# Shaping a minibinder for Cu-Zn superoxide dismutase

The target was a fungal (Dikarya) Cu-Zn superoxide dismutase: MVKAVAVLRGDSKVTGTVIFEQESESTPTTITWDISGNDPNAKRGFHIHTFGDNTNGCTSAGPHFNPHNKTHGNRTDETRHVGDLGNIETDAQGNAKGSVTDLLIKLIGPQSVIGRTVVVHAGTDDLGKGGNEESLKTGNAGPRPACGMFPNPPILFLSHPFCHTDLVDLLLGVIGISS

The starting binder had 65 residues: SREELRRYIRDRLEFHISDFRIYLQLRREYEESGDDDEERAEFLRRARAFLIRQFREFLRFVASL

Backbone model:
Amino acid sequence: MVKAVAVLRGDSKVTGTVIFEQESESTPTTITWDISGNDPNAKRGFHIHTFGDNTNGCTSAGPHFNPHNKTHGNRTDETRHVGDLGNIETDAQGNAKGSVTDLLIKLIGPQSVIGRTVVVHAGTDDLGKGGNEESLKTGNAGPRPACGMFPNPPILFLSHPFCHTDLVDLLLGVIGISS
Amino acid sequence: SREELRRYIRDRLEFHISDFRIYLQLRREYEESGDDDEERAEFLRRARAFLIRQFREFLRFVASL
């Protein structure tokens, strides 16, 4: 079981939490949100973005997380970004609270979204059906009033010594980064 | 366990490699667009710096084991 929590904030009144839970890499991920401060009776784009960086606000997170190089779609579509979670729906008080399970989002394994950013958008995600090129990239969901990074998990199990030289050399060689 | 640690390190290495691949694709798309978009250029500079910093932190963690 892995659990990850993102706290949503930004230059807006939109705030809240998003909780991801996954039992094992092969099981669905449960996604639960509790978000307030939005417009009432609205639909708002809800996505995992690539980079876990907010040093220049929510735009620092980059594009939707898209490891399989597909176009934007709805969460239930065969063709979607892994990060495409559709829209959240707000009630008459501007609060959104809900839960869904997803087969593509992972917390365990090489495509884990731990260390990435969840974003709630200011507009409605057209789910890839807007009829323009932007629809296939972002769903025309608009600005990013709130976002939150999933922090790295605690490393309580990492007490064993390794041969540091071998691991460092391997890692630097695999990515081709020097200097 | 030792196996859990090895698996975690392998998975996080792939995480970082995936990020660099995504960054390289975004940079290629910008260069091929021919547009002189100052905001995209600045985003790419910050993203590169972030990814390198994030990877260095991971390497320091591995070196401390």

The binder laid two helices across a site made of several target segments. Helix 1 crossed the target's Pro110 loop and the strand carrying Gly115 and Arg116, and both helices met the target loop around Phe51. The far end of helix 2 reached a largely hydrophobic stretch of the target, including Ile155 and Leu171.

Believable as they may seem, all the structures and binding effects here were computed rather than measured. Each variant was made from the current lead, initially the starting binder.

## The target's Phe51 and Pro110 loops

R46N, in helix 2, left predicted affinity about where it was. The binder's Arg46 had rested against target Asn56, while the shorter asparagine only grazed target Asp53 and Asn56. The binder shifted, and its Arg12 lost a hydrogen bond to target Asn152, apparently at little cost. The edit was not kept.

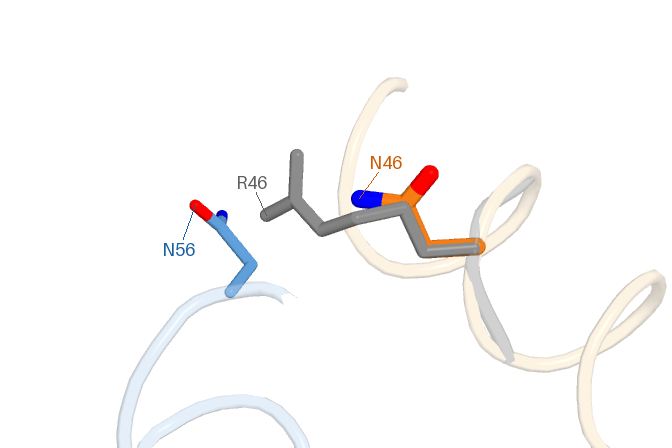
R46N near target Asn56, with the old side chain in gray, the new one in orange and target residues in blue. These views use one predicted model apiece and draw its polar contacts as dashes; the text counts only contacts that most of the models share.

With F50M, the binder was far less likely to bind, by the model. Its Phe50, in helix 2, had covered target Phe51, Gly52 and Asp53, and the methionine variant could not be placed reliably. Glycine leaves a loop's backbone exposed, and a flat ring probably suited that surface better than a flexible chain.

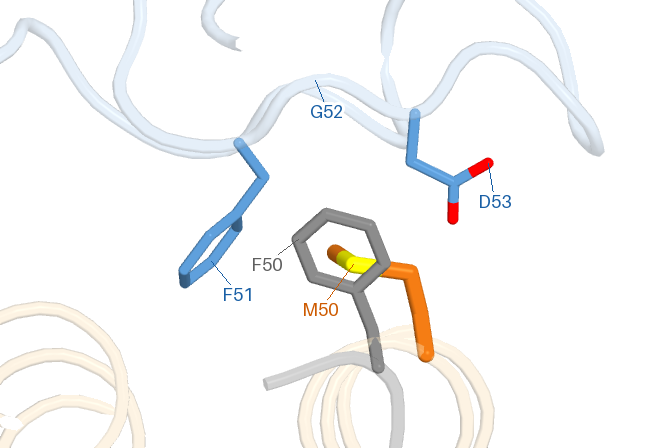
F50M beside target Phe51, Gly52 and Asp53.

D11Y+D19L, in helix 1, scored far below the current lead. The binder's Asp11 had touched target Gly109 and Pro110, while its Asp19 met target Phe51 and formed a salt bridge with target Arg116. No convincing complex emerged. Losing the charge pair is a plausible cause, though the bulky tyrosine may also have mattered.

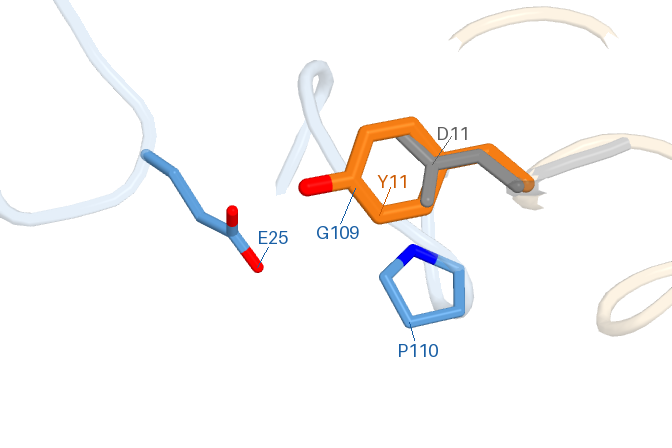
D11Y, overlaid near target Glu25, Gly109 and Pro110.

## The target's C-terminal stretch

Predicted affinity rose with L5R+L24R+L59V, which became the current lead. In helix 1, the binder gave up Leu5's contact with target Phe162, while Arg24 reached the backbone of target Ile175 with a hydrogen bond, where leucine had made no lasting contact. In helix 2, Val59 met target Val168 in place of Leu171, and the repositioned binder's Val62 also left Leu171. The new hydrogen bond may have helped, but no edit was tested alone.

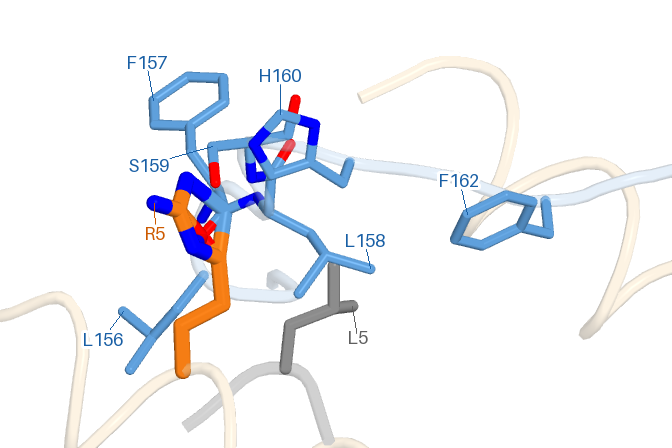
L5R and the target segment from Leu156 to Phe162.

Y8R+I52Y+F55I was expected to be a much weaker binder. The binder's Tyr8 had lain against target Pro153, whereas arginine only skimmed target Phe157. In helix 2, Ile52 had contacted target Leu172 and Ile177, and Phe55 had covered target Leu171 and Leu172. The new Tyr52 found no stable partner and Ile55 scarcely reached Leu171. This lost hydrophobic packing probably outweighed the contacts gained with target Asn152 and Val174 as the binder moved.

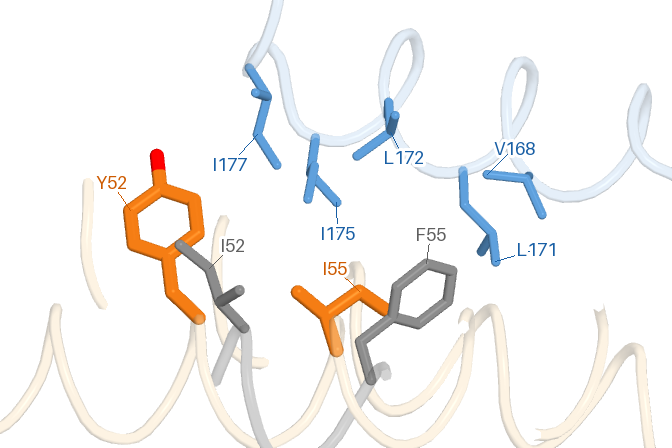
I52Y+F55I among target Val168, Leu171, Leu172, Ile175 and Ile177.

## The Gly115 strand and the binder's tip

F15Y+A47G+F61R had lower predicted affinity than the current lead. The binder's Phe15 had sat on target Gly115 and Arg116; tyrosine kept the Arg116 contact and hydrogen-bonded to the backbone of Ile114 and Gly115. In helix 2, however, Gly47 and nearby Phe50 lost touch with target Phe51, and Arg61 retained little of phenylalanine's contact with target Ile155. The added hydrogen bonds seemingly did not repay the lost packing.

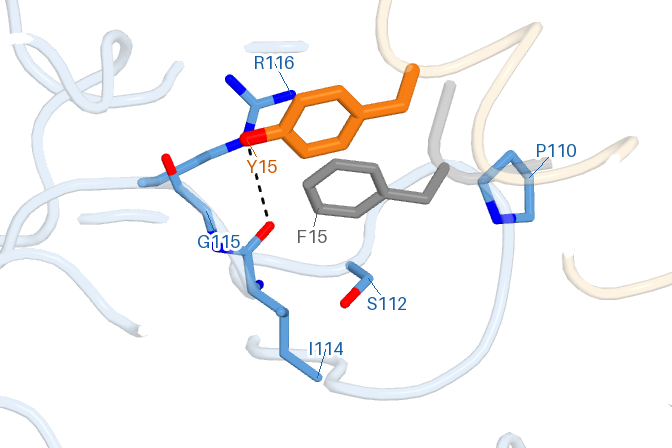
F15Y with target Pro110, Ser112, Ile114, Gly115 and Arg116.

R12K, in helix 1, made the design less likely to bind, by the model. The binder's Arg12 had hydrogen-bonded to both target Asn152 and the backbone of target Ile114, and lysine kept only the Asn152 bond. Since the charge was unchanged, arginine's forked end, able to bridge separate partners, was probably what mattered.

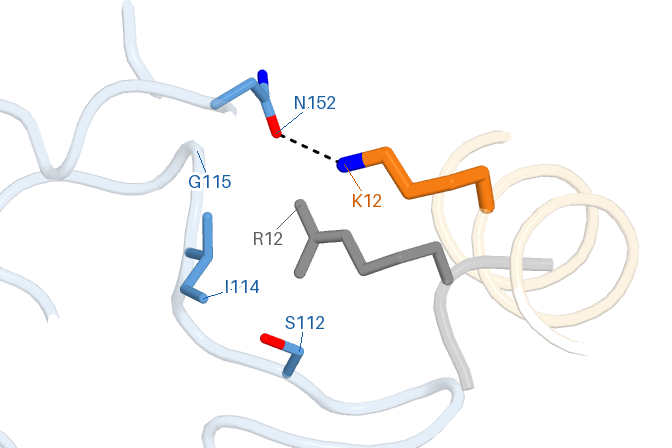
R12K facing target Ser112, Ile114, Gly115 and Asn152.

A63V, near the end of helix 2, scored level with the current lead and was not kept. Valine settled against target Phe162, which alanine had only brushed, but extra contact at this edge seemed to count for little.

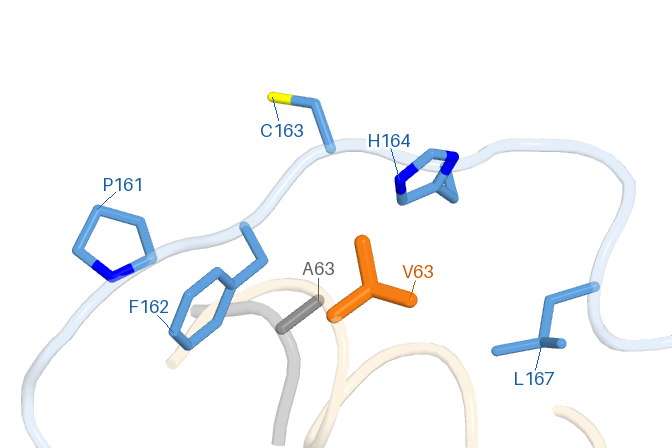
A63V beside target Phe162, His164 and Leu167.

## Along helix 2, from the Phe51 loop to the tail

F43Y+A47K was expected to be a stronger binder and became the current lead. The binder's Phe43 had leaned on target Phe51, Ser60 and Gly62; tyrosine instead hydrogen-bonded to the backbone of target Thr59. Lys47 preserved alanine's contact with target Phe51, adding a salt bridge to Asp53 and a hydrogen bond to the Ser60 backbone. Lysine's greasy stem and charged tip plausibly suited this mixed surface, although the two edits were not separated. As the binder shifted, its Phe50 traded target Phe51 for Thr55, and its Arg46 left target Asn56.

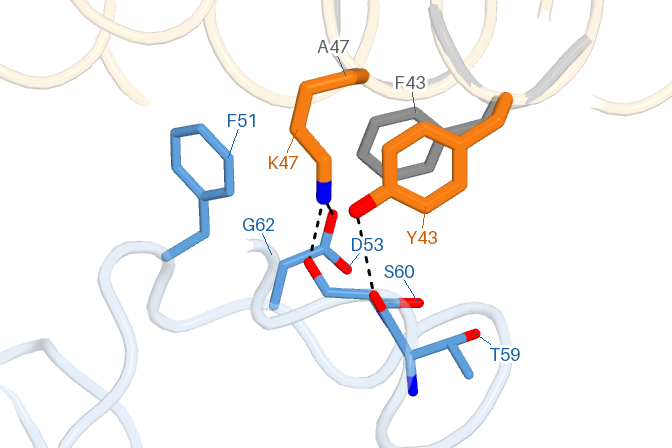
F43Y+A47K with target Phe51, Asp53, Thr59, Ser60 and Gly62.

After F50Y, predicted affinity fell. Like the binder's Phe50, tyrosine covered target Gly52, Asp53 and Thr55, and it added a hydrogen bond to the Gly52 backbone. The binder moved, but the contacts alone did not explain the decline.

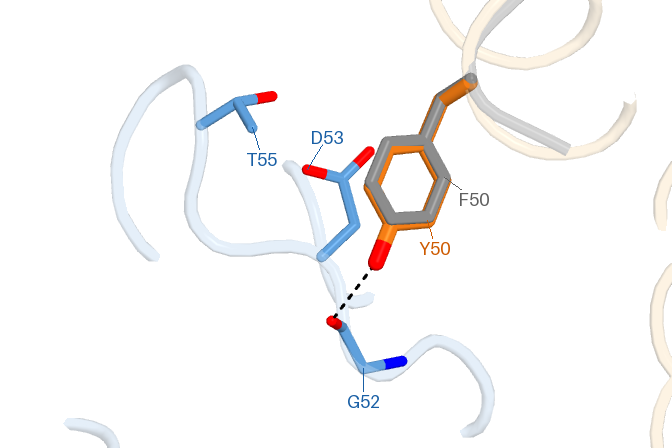
F50Y beside target Gly52, Asp53 and Thr55.

L65I, at the binder's last residue, made no real difference to predicted affinity. Neither side chain held on to the target, and although the binder's Ile52 picked up target Ile177, the current lead stayed.

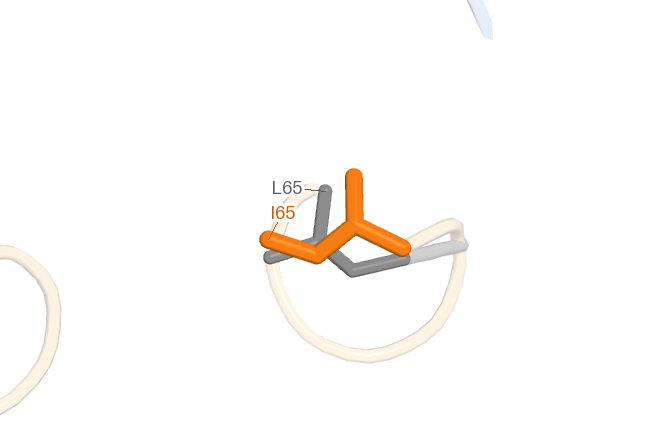
L65I, with no target residue close enough to be drawn.

K47Y+L51S scored far below the current lead and yielded no dependable bound structure. The binder's Lys47 and Leu51 had both pressed against target Phe51. Tyrosine could not reproduce lysine's salt bridge to target Asp53, and small, polar serine offered little of leucine's hydrophobic surface. Either loss could have been responsible.

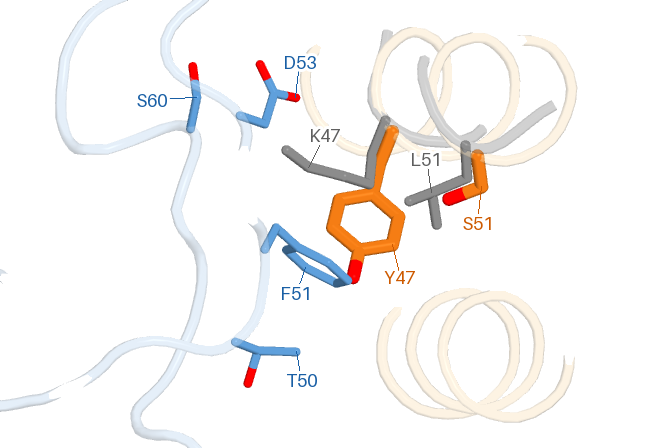
K47Y+L51S, overlaid near target Thr50, Phe51, Asp53 and Ser60.

For F50R, predicted affinity was much lower. In a shifted complex, the binder's arginine formed a salt bridge with target Asp53 but gave up the ring's contacts with target Gly52 and Thr55. With methionine, tyrosine and arginine all faring worse, the position appeared to prefer a flat, wholly nonpolar ring.

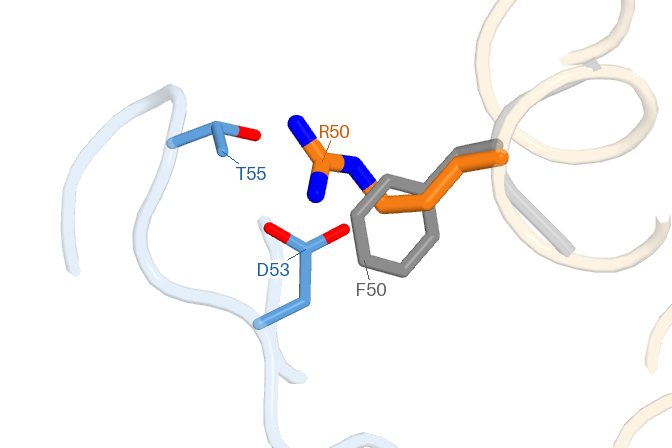
F50R next to target Asp53 and Thr55.

## Along helix 1, from target Pro110 to Pro63

E14P+S18I was far less likely to bind, by the model. The binder's Glu14 had lain against target Pro110, and its Ser18 had just reached target Arg116. The variant's placement was too uncertain to read. Proline tends to break helices, and isoleucine may have crowded Arg116, but their effects could not be told apart.

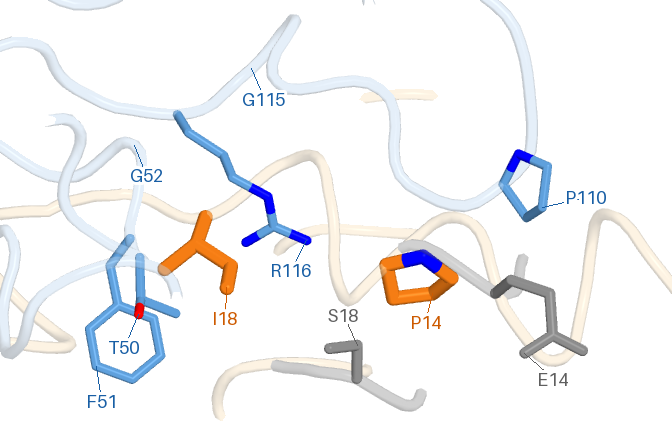
E14P+S18I, overlaid near target Phe51, Pro110, Gly115 and Arg116.

With E4D+F15M, predicted affinity fell sharply. Binder position 4 had no consistent partner before or after, while Met15 touched target Ser112 instead of covering Gly115 and Arg116 as phenylalanine had. The lost ring was the likelier cause, though aspartate can also destabilize a helix.

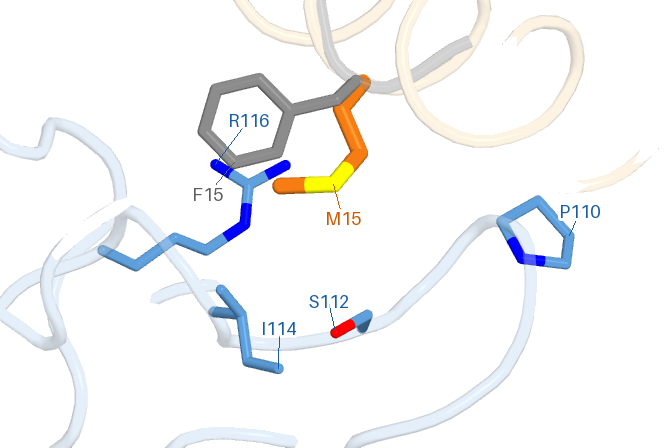
F15M with target Pro110, Ser112, Ile114 and Arg116.

R12H+F15Y+L65V was expected to be a far weaker binder, and no trustworthy complex was obtained. The binder's Leu65 had been free of the target, but its Phe15 had covered target Gly115 and Arg116. Histidine was probably too short to replace Arg12's bonds to target Ile114 and Asn152. That would fit the R12K result, without clearing the other edits.

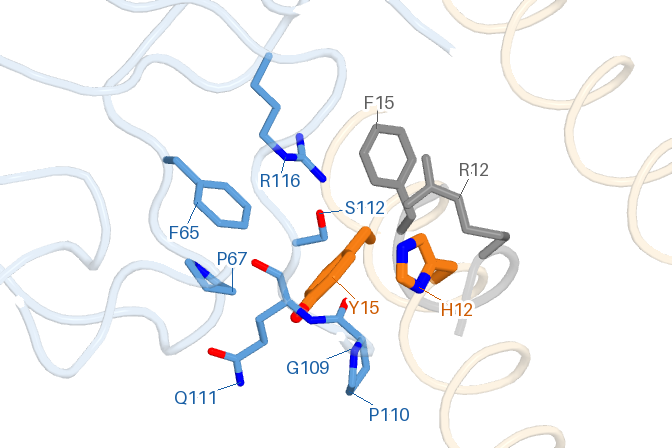
R12H+F15Y near target Pro110, Gln111, Ser112 and Arg116.

I22V scored above the current lead and replaced it. The binder's valine, one carbon smaller, touched target Thr50, Phe51 and Pro63 just as isoleucine had. The binder resettled, bringing its Phe20 against target Leu172 and its Tyr23 and Arg24 against target Ile177. Trimming the side chain may have let helix 1 sit more snugly.

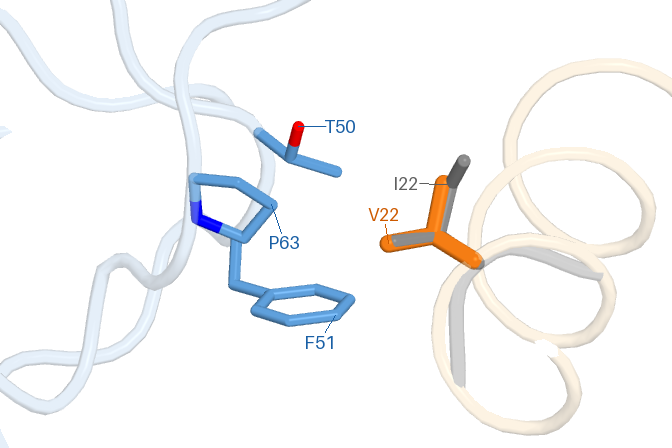
I22V among target Thr50, Phe51 and Pro63.

## The whole interface

The best design carried L5R+I22V+L24R+F43Y+A47K+L59V. Its interface was confidently modelled, and its predicted affinity was far higher than the starting binder's.

Its sequence was: SREERRRYIRDRLEFHISDFRVYRQLRREYEESGDDDEERAEYLRRKRAFLIRQFREFVRFVASL

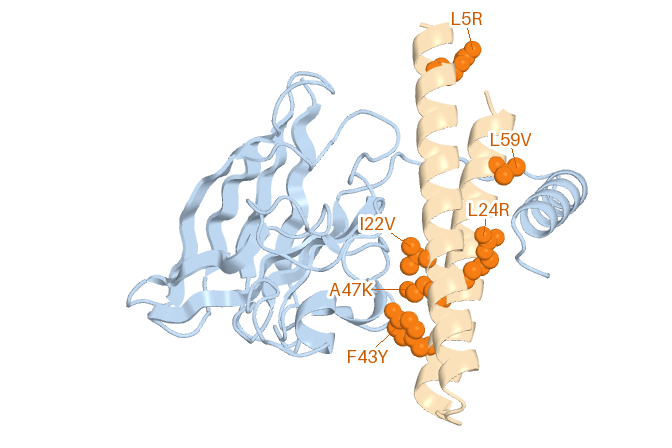
The final complex, with the target in pale blue, the binder in pale orange and side chains that differ from the start as orange spheres.

At the target's Phe51 loop, the predictions favored a binder with phenylalanine at 50 and a compact valine at 22, supported by hydrophobic Leu51. They also favored the binder's Tyr43 and Lys47 as a pair, reaching the loop's backbone and target Asp53.

Near the target's Gly115 strand, they favored arginine at binder position 12. Evidence from combined edits also supported keeping the binder's Phe15 over the strand and its acidic Asp19 opposite target Arg116. Along the target's C-terminal stretch, the preferred designs set hydrophobic Ile52 and Phe55 against the target's Leu171 and Leu172 patch, Val59 against target Val168, and Arg24 against the backbone of target Ile175.

The predictions argued against replacing the binder's central phenylalanines, swapping its hydrophobic contacts near target Phe51 for serine or glycine, or putting proline inside helix 1. Edits at the binder's tip gained little, and an extra hydrogen bond or salt bridge was no guarantee of higher predicted affinity.